The binder covers a patch of the DUF2171 domain-containing protein from Microvirga made of short strands, the turn between two of them, some helical residues and the tail of the sequence shown. Charged and oily side chains sit close together there.

Target sequence: MINLDKIHKGMDVVTSDDHRLGTVREVMEHVLFLNDVEAVSEFNKTSVPMIWIIGIDDAVRLAKSREQVEKEWHAGPRSGL

Starting antibody Fv: VH: EVKLVESGGGLVKPGGSLKLSCAASGFNFENVLLSWVRQTADKRLEWVASIAVFDYKSYSGSVKGRFTISRDIARNILYLQMSSLRSEDTAMYYCARTDFDDPESEHWGQGTLVTVSS VL: DVVVTQTPLSLPVSLGDQASISCRSSEVELDDDGKPFLEWYLQKPGQSPKLLIYKISNRAPGVPDRFSGSGSGTDFTLKISRVEAEDLGVYYCFDGLLSSRKFGGGTKLEIK

The predicted pose of the binder on its target:
Amino acid sequence: MINLDKIHKGMDVVTSDDHRLGTVREVMEHVLFLNDVEAVSEFNKTSVPMIWIIGIDDAVRLAKSREQVEKEWHAGPRSGL
Amino acid sequence: EVKLVESGGGLVKPGGSLKLSCAASGFNFENVLLSWVRQTADKRLEWVASIAVFDYKSYSGSVKGRFTISRDIARNILYLQMSSLRSEDTAMYYCARTDFDDPESEHWGQGTLVTVSS
Amino acid sequence: DVVVTQTPLSLPVSLGDQASISCRSSEVELDDDGKPFLEWYLQKPGQSPKLLIYKISNRAPGVPDRFSGSGSGTDFTLKISRVEAEDLGVYYCFDGLLSSRKFGGGTKLEIK
């Protein structure tokens, strides 16, 4: 079970293959917003969906590899309803 | 087939409390945004509250501190606990869901009527 | 606070006419692709609202291509190229700013 209270601004966000995407900026609803994002694709991702979080220890850990993050992130977060 | 059915509406006096339920079927609560939206008699729509993954909760300023959104994942039920009710809370209350992986996939229930009157 | 202003409030048309509905939001939030979270909903008589358009211009499943959305900055438009009887109802724009979600006041599309 994921406990959002463990997520703090400035924590590293890492992929399943241990690649650092950036640091936590803000958690809002279904989205984890990032700072210091490595520009590794044409679209410069600045957030990831929170459903990808698999663990929180010294870092926020994602269930997706770096390649999956680049390929699977849809058009950014849907806000509103 | 996705289905949402609201219940628990009724007549309540100002200052009273009421708990709304939204029974859901045909989807997993894990990857969705669940919301309460209300419609007043003049047909205006107002977002009320939402609950997201890992129980992240959001409230409109008009209800914050008075309403509590929650869910029972095992039973597939969304709740809205309403307290300190006012006449302006009188509305048809809808539950709605959006799939984060499929923004085209949005569903609404038929609504449950809450009337706050002395 | 975010203010969403929708015009007109009532739009009487003849079947087959083009209809145009305007929405202005005082603040918008952009996704990673630079697109606002601006949506359109239709509520037909006796029904709950249904998503019609998301992210300004994308049609929801089953929405005919006579519906089109456009806009930029804080000004947005919904157009119906040829109104049919099934299009009647109240249209709402919705600004999905995460900190303050707001619907416009609605536009009733009705037959003259």
């Amino acid at each position: 079970m994921i406990n959002l209270d463990k997520i703090h601004k400035g924590m590293d966000v890492v992929t399943s293959d241990d690649h650092r995407l950036g640091t936590v900026r803000e958690v809002m609803e279904h989205v984890l917003f990032l700072n210091d994002v490595e520009a590794v694709s044409e679209f410069n991702k600045t957030s990831v969906p929170m459903i990808w979080i698999i663990g929180i220890d010294d870092a926020v850990r994602l269930a997706k590899s770096r390649e999956q993050v680049e390929k699977e992130w849809h058009a950014g977060p849907r806000s509103g309803l | 087939e996705v289905k949402l059915v609201e219940s628990g509406g009724g007549l309540v006096k100002p200052g009273g409390s009421l708990k709304l339920s939204c029974a859901a079927s045909g989807f997993n609560f894990e990857n969705v945004l669940l919301s309460w939206v209300r419609q007043t008699a003049d047909k205006r729509l107002e977002w009320v509250a939402s609950i997201a993954v890992f129980d992240y909760k959001s409230y409109s300023g008009s209800v914050k501190g008075r309403f509590t959104i929650s869910r029972d994942i095992a039973r597939n039920i969304l709740y809205l606990q309403m307290s300190s009710l006012r006449s302006e809370d009188t509305a048809m209350y809808y539950c709605a869901r959006t799939d984060f992986d499929d923004p085209e996939s949005e569903h609404w229930g038929q609504g449950t009527l809450v009337t706050v009157s002395s | 606070d975010v203010v969403v202003t929708q015009t007109p409030l009532s739009l009487p048309v003849s079947l087959g006419d083009q209809a145009s509905i305007s929405c202005r939001s005082s603040e918008v939030e952009l996704d990673d692709d630079g697109k606002p979270f601006l949506e359109w909903y239709l509520q037909k008589p006796g029904q709950s609202p249904k998503l019609l358009i998301y992210k300004i211009s994308n049609r929801a499943p089953g929405v005919p291509d006579r519906f089109s959305g456009s806009g930029s900055g804080t000004d947005f438009t919904l157009k119906i190229s040829r109104v049919e009887a099934e299009d009647l109802g109240v249209y709402y724009c919705f600004d999905g700013l995460l900190s303050s979600r707001k619907f416009g006041g609605g536009t009733k599309l009705e037959i003259k």

Nothing here is measured in a lab: the structures are predicted, and each effect is called from a model's assessment of the interface. Numbering runs sequentially along each chain, without an antibody scheme. Binder residues are marked heavy or light, and all others belong to the target. Each trial modifies the baseline, the best design so far.

## Trial 1: light 101

Light p.Arg101Tyr alters CDR-L3. The starting design has no reliable pose, so its contacts are unknown. As a result of the replacement, predicted affinity is lost. The variant cannot be placed either, leaving no structural explanation.

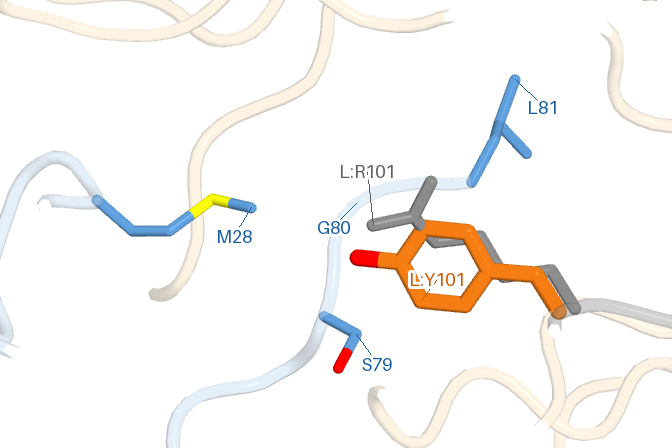
Light p.Arg101Tyr, old side chain gray and new orange, with target Met28, Ser79, Gly80 and Leu81 in blue. These views use one predicted model apiece and draw its polar contacts as dashes; only those that persist from model to model count as bonds in the text.

## Trial 2: heavy 52 and 56

Heavy p.Ala52Arg + p.Tyr56Phe adds a charge and removes a hydroxyl in CDR-H2. This variant's predicted binding underperforms the baseline. Neither design docks convincingly, so the cause stays open.

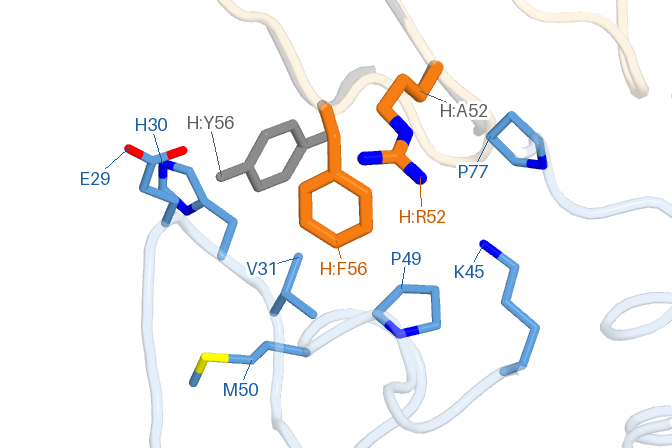
Heavy p.Ala52Arg + p.Tyr56Phe with target Glu29, His30 and Met50.

## Trial 3: heavy 101, light 37 and 94

Heavy p.Asp101Glu + light p.Phe37Tyr + light p.Phe94Gly changes CDR-H3, CDR-L1 and CDR-L3. Bearing these replacements, the binder is expected to bind less strongly. Again, there are no trustworthy contacts to interpret.

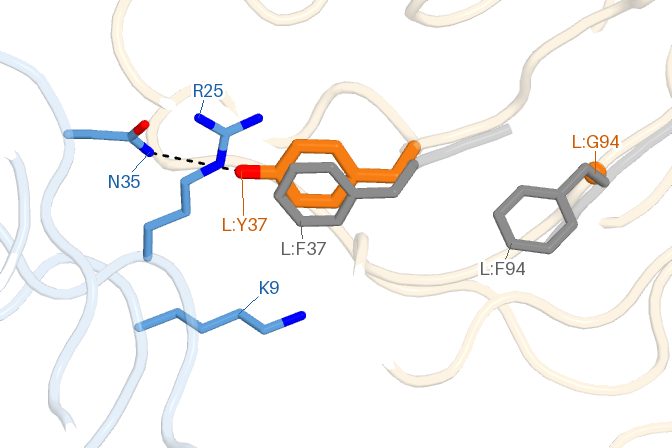
Light p.Phe37Tyr + p.Phe94Gly with target Lys9, Arg25 and Asn35.

## Trial 4: heavy 53 and 54

Heavy p.Val53Leu + p.Phe54Arg enlarges one oily CDR-H2 residue and makes its neighbour charged. Should the pair be adopted, the target is predicted to be held more weakly. The pose remains unresolved, and the starting design is still the baseline.

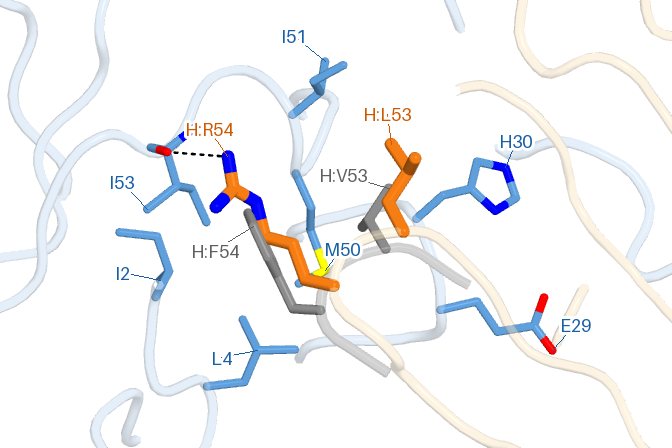
Heavy p.Val53Leu + p.Phe54Arg with target Ile2, Leu4, Met50 and Ile51.

## Trial 5: light 33

Light p.Asp33Glu lengthens an acidic CDR-L1 side chain by one carbon. Versus the baseline, it binds better in the model and is carried forward. A pose now emerges, though the glutamate only grazes His74 and Ala75, too little to explain the gain.

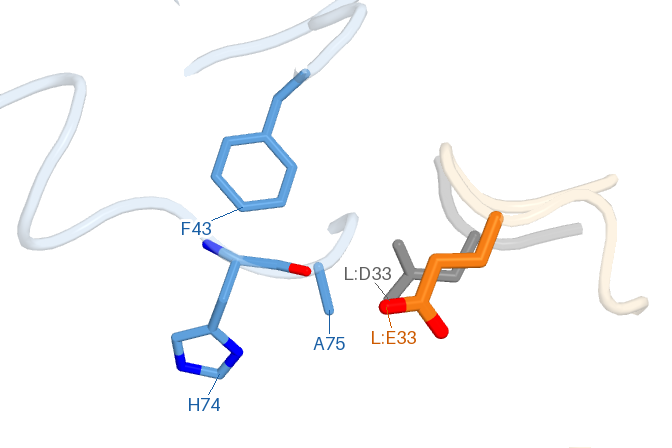
Light p.Asp33Glu with target Phe43, His74 and Ala75.

## Trial 6: heavy 56 and 100

Heavy p.Tyr56Gln + p.Phe100Pro removes two aromatic rings. Heavy Tyr56 lies against Leu4, Val27, Met28 and Glu29 and hydrogen-bonds to the Val27 backbone. In CDR-H3, heavy Phe100 touches His30, Pro49 and Trp73.

At a glance, the pair seems to hurt predicted binding, and it is dropped. The pose becomes uncertain, perhaps because this arrangement relies on one or both rings.

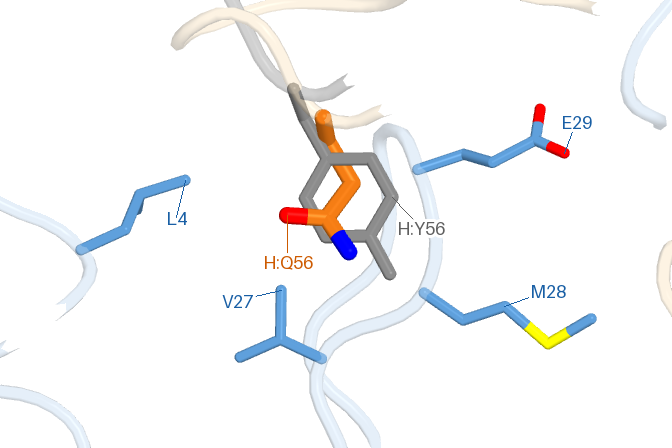
Heavy p.Tyr56Gln with target Leu4, Val27, Met28 and Glu29.

## Trial 7: heavy 31, light 32 and 39

Next is heavy p.Asn31Glu + light p.Asp32Pro + light p.Glu39Gln. Heavy Asn31, in CDR-H1, touches Ile51. In CDR-L1, light Asp32 meets Lys45 and hydrogen-bonds to Thr46, while light Glu39 forms a salt bridge with Arg78.

As a result of these replacements, computed affinity is lost, and the baseline stands. No dependable pose remains, possibly reflecting the loss of those polar links.

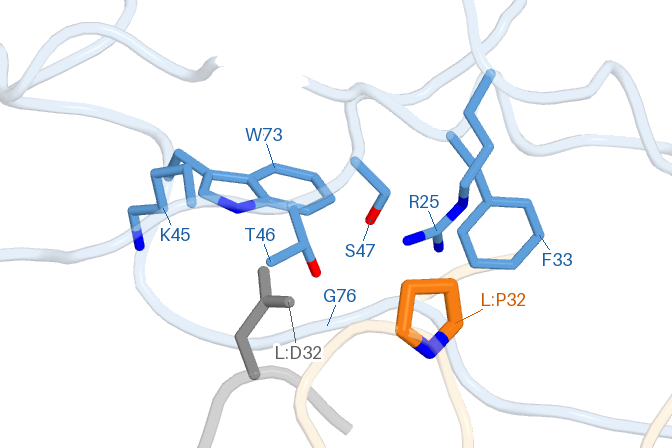
Light p.Asp32Pro with target Phe33, Lys45 and Thr46.

## Trial 8: heavy 56, light 32 and 98

Heavy p.Tyr56Gln + light p.Asp32Pro + light p.Leu98Pro replaces the tyrosine bonded to Val27, the aspartate bonded to Thr46 and a CDR-L3 leucine resting on Met28, Phe33 and Ser79. This variant's predicted binding far outperforms the baseline, and all three are kept.

The pose shifts. Heavy Gln56 touches Leu4 and Glu29, hydrogen-bonding to the latter's backbone. Light Pro32 lies against Glu26 and Phe33, its backbone bonded to Arg25, and light Pro98 meets Met28 and Glu29. Light Glu33 now reaches Phe33 and Thr46, while Arg78 loses its salt bridges to heavy Glu106 and light Glu39.

Prolines restrict backbone motion and may shape the loops for this fit. Only light Pro98 is previously untried, but no variant isolates its contribution.

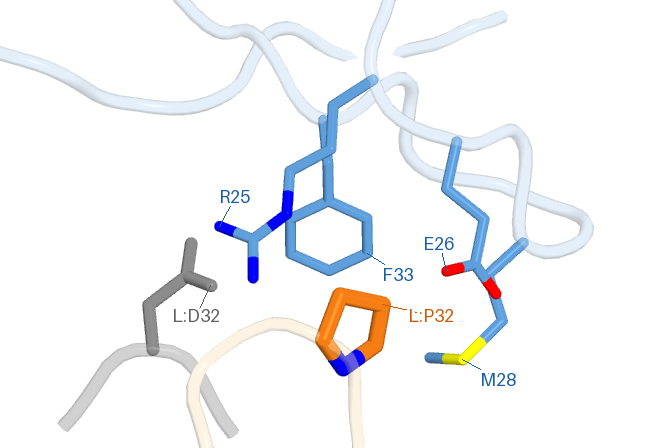
Light p.Asp32Pro with target Arg25, Glu26, Met28 and Phe33.

## Trial 9: heavy 100 and light 39

In heavy p.Phe100Pro + light p.Glu39Gln, the outgoing phenylalanine touches His30, Val31, Trp73 and Arg78. The glutamate hydrogen-bonds to Ser79 and the Gly80 backbone. Bearing both replacements, the binder is predicted to bind more strongly and becomes the baseline.

Heavy Pro100 touches only His30, light Gln39 has no lasting contact, and light Tyr41 leaves Leu81. However, heavy Leu33 and light Pro98 gain Ser79, and light Gly96 makes a backbone-to-backbone hydrogen bond with Gly80. The target's tail may be settling more snugly. Both replacements appeared in losing combinations earlier, so their value may depend on context.

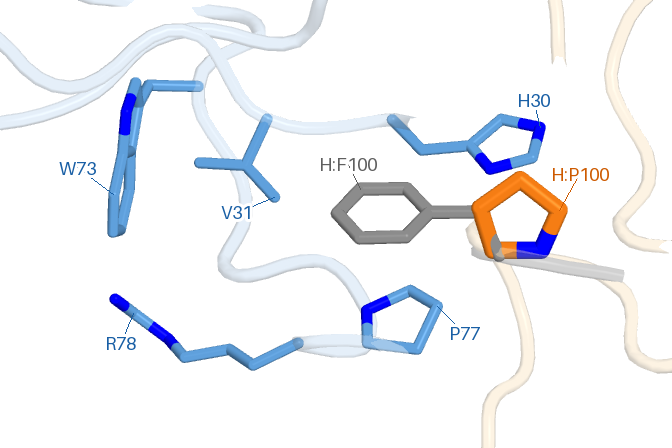
Heavy p.Phe100Pro with target His30, Val31, Trp73 and Arg78.

## Trial 10: heavy 98 and light 33

Heavy p.Thr98Val + light p.Glu33Gln changes polarity while preserving shape. The CDR-H3 threonine hydrogen-bonds to the Leu81 backbone. The glutamate touches Phe33, bonds to Thr46 and pairs with Arg78.

Should these be adopted, the target is expected to be held far more weakly, so the baseline stays. The model finds no convincing pose. Valine lacks the bonding hydroxyl and glutamine lacks the charge, and either loss could be responsible.

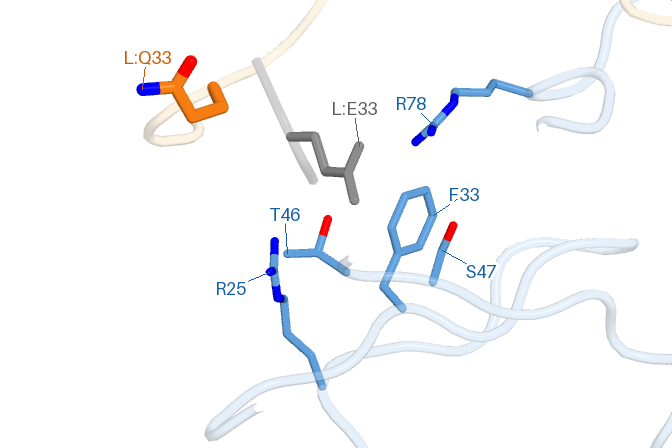
Light p.Glu33Gln with target Phe33, Thr46 and Arg78.

## Trial 11: heavy 106 and light 101

Heavy p.Glu106Asp + light p.Arg101Lys preserves both charges. The CDR-H3 glutamate just brushes Leu81, while the arginine forms a salt bridge with Glu29 and hydrogen-bonds to the Gly80 backbone. Versus the baseline, the pair binds far worse in the model and is set aside.

The aspartate still brushes Leu81. Lysine keeps the bridge but trades Gly80 for Leu81, and heavy Leu33 loses His30, Ser79 and Leu81. Charge alone apparently cannot preserve the fit.

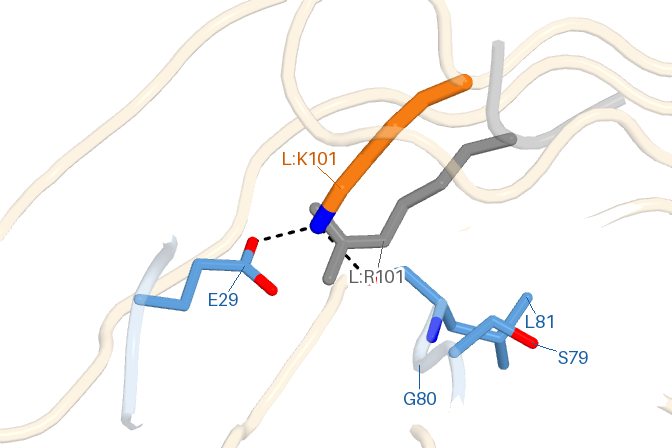
Light p.Arg101Lys with target Glu29, Gly80 and Leu81.

## Trial 12: light 101

Light p.Arg101Tyr returns, now on a baseline where the arginine links Glu29 to Gly80. As a result of the replacement, much predicted affinity is lost, and arginine stays. No reliable pose survives, plausibly because a neutral ring cannot supply the salt bridge.

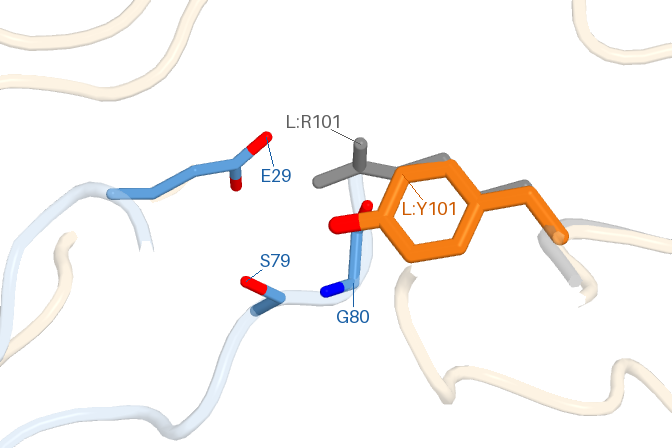
Light p.Arg101Tyr with target Glu29, Ser79 and Gly80.

## Trial 13: heavy 31 and 34

Heavy p.Asn31Glu + p.Leu34Met alters CDR-H1, where the asparagine touches Ile51 and the leucine has no persistent target contact. This variant's computed binding underperforms the baseline, which is retained.

Glutamate still touches Ile51 and methionine makes no steady contact, but nearby heavy Leu33 loses Ser79. A subtle loop adjustment may be responsible.

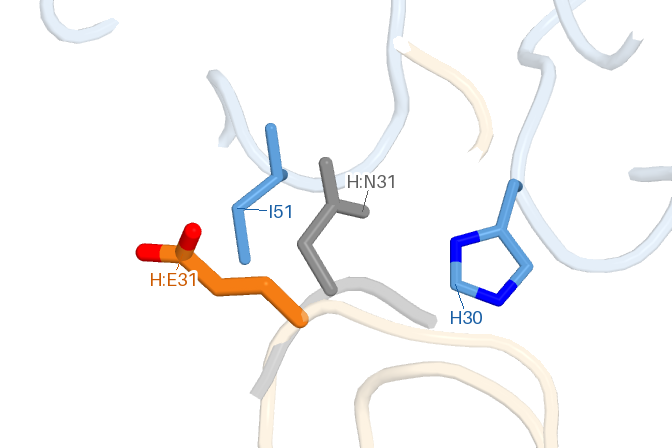
Heavy p.Asn31Glu with target His30 and Ile51.

## Trial 14: light 101

Light p.Arg101His puts a small ring in place of the arginine spanning Glu29 and Gly80. Bearing it, the binder is predicted to bind far less strongly, and it is rejected. The complex cannot be placed with confidence. Histidine, shorter and mostly neutral, probably cannot hold both partners.

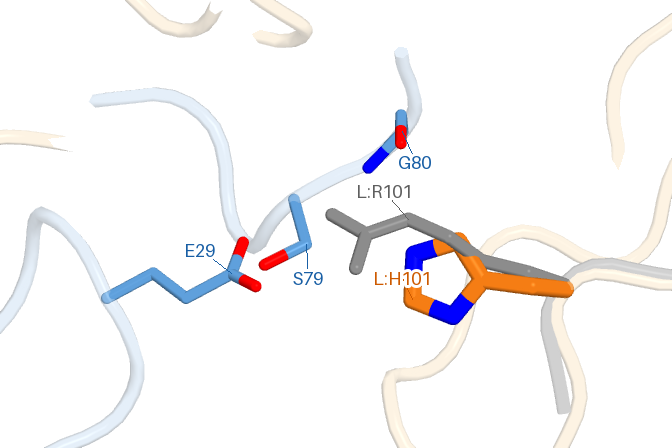
Light p.Arg101His with target Glu29, Ser79 and Gly80.

## Trial 15: heavy 56

Heavy p.Gln56Val replaces the glutamine that touches Leu4 and bonds to the Glu29 backbone. Should it be adopted, the modelled hold on the target is far weaker, so glutamine remains.

Valine scarcely reaches Leu4. Although new contacts form around Ser79, light Gly96 loses its bond to Gly80. This position seems to need reach and a hydrogen-bonding tip.

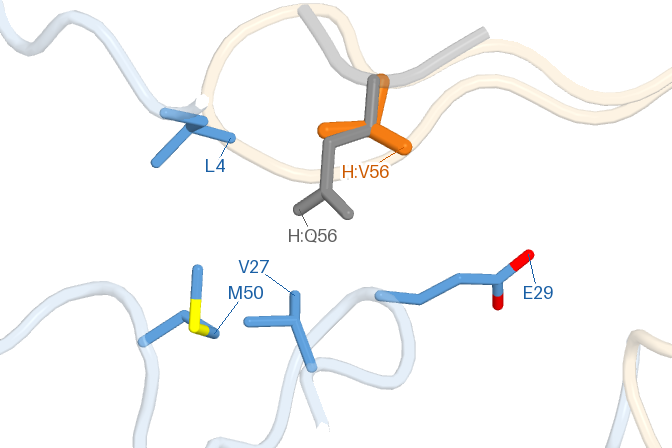
Heavy p.Gln56Val with target Leu4, Val27 and Glu29.

## Trial 16: heavy 52 and 103

Heavy p.Ala52Asn + p.Pro103Met changes an alanine against Glu29 and a CDR-H3 proline against Pro77. Versus the baseline, the pair is predicted to bind far worse and is discarded. With no dependable pose, crowding near Glu29 and a loosened CDR-H3 are only guesses at the cause.

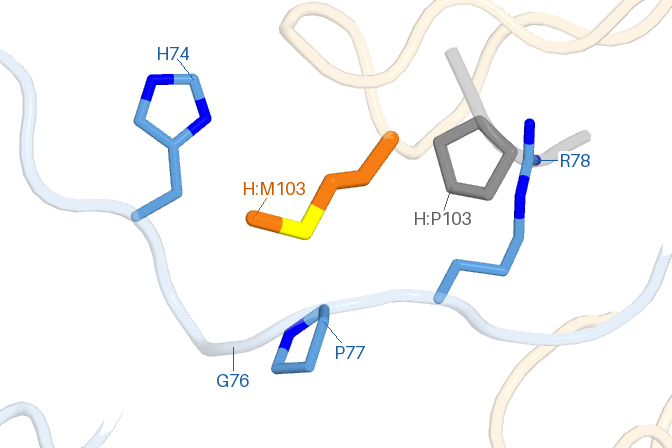
Heavy p.Pro103Met with target His74, Pro77 and Arg78.

## Trial 17: heavy 53

Heavy p.Val53Tyr enlarges a residue that sits against His30 and Ile51 and bonds to His30 through its backbone. At a glance, it seems to hurt predicted binding badly, and valine stays.

Tyrosine adds Met50, but His30 loses its bonds to the backbone here and at heavy Val32, and heavy Phe54 leaves Ile51. The ring likely pries these surfaces apart.

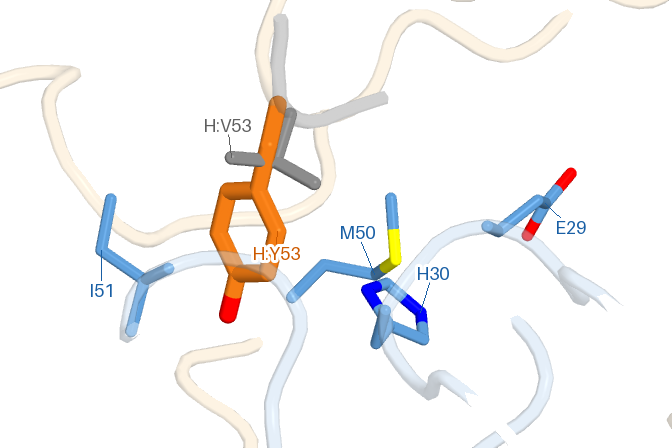
Heavy p.Val53Tyr with target His30, Met50 and Ile51.

## Trial 18: heavy 33

Heavy p.Leu33Tyr changes the CDR-H1 leucine nestled among His30, Ser79 and Leu81. In brief, it seems to hurt computed binding severely and is not kept.

Tyrosine retains Leu81 and hydrogen-bonds to Glu29, but the backbones of heavy Val32 and heavy Val53 let go of His30. Its bulk probably costs more than the new bonds repay.

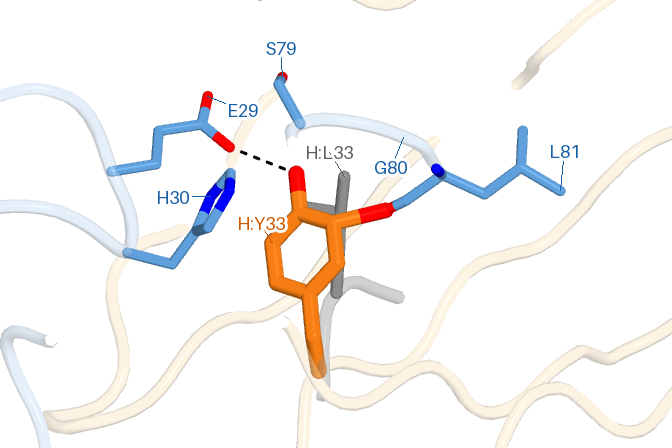
Heavy p.Leu33Tyr with target Glu29, His30, Ser79 and Leu81.

## What this target wants

The best design comes from trial 9 and is predicted to bind far better than the start, with a confidently modelled interface. It carries heavy p.Tyr56Gln + p.Phe100Pro and light p.Asp32Pro + p.Asp33Glu + p.Glu39Gln + p.Leu98Pro.

Final sequence: VH: EVKLVESGGGLVKPGGSLKLSCAASGFNFENVLLSWVRQTADKRLEWVASIAVFDQKSYSGSVKGRFTISRDIARNILYLQMSSLRSEDTAMYYCARTDPDDPESEHWGQGTLVTVSS VL: DVVVTQTPLSLPVSLGDQASISCRSSEVELDPEGKPFLQWYLQKPGQSPKLLIYKISNRAPGVPDRFSGSGSGTDFTLKISRVEAEDLGVYYCFDGLPSSRKFGGGTKLEIK

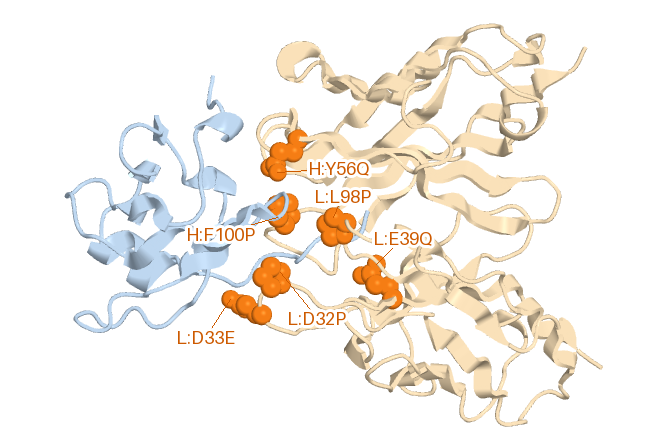
The final complex, target pale blue and binder pale orange, with side chains that differ from the start as orange spheres.

The predictions favor a binder that holds the Glu29–His30 turn and the Arg78–Leu81 tail together. Single replacements give the clearest evidence: arginine at light 101 to link Glu29 and Gly80, glutamine at heavy 56 to reach the Glu29 backbone, and compact oily residues at heavy 33 and 53 beside His30.

With less direct support, they favor glutamate at light 33 facing Arg78, a hydroxyl at heavy 98, and prolines at light 32, light 98 and heavy 100 in combination. In the final model, heavy Phe54 covers Ile2, Leu4, Met50 and Ile51, while light Phe94 and heavy Val37, heavy Trp47 and heavy Trp108 surround Leu81.

The predictions argue against bulky rings at heavy 33 or 53, a short nonpolar residue at heavy 56, and giving up the arginine at light 101. Extra contacts appear to be a poor trade when they cost the backbone hydrogen bonds that hold His30 and Gly80.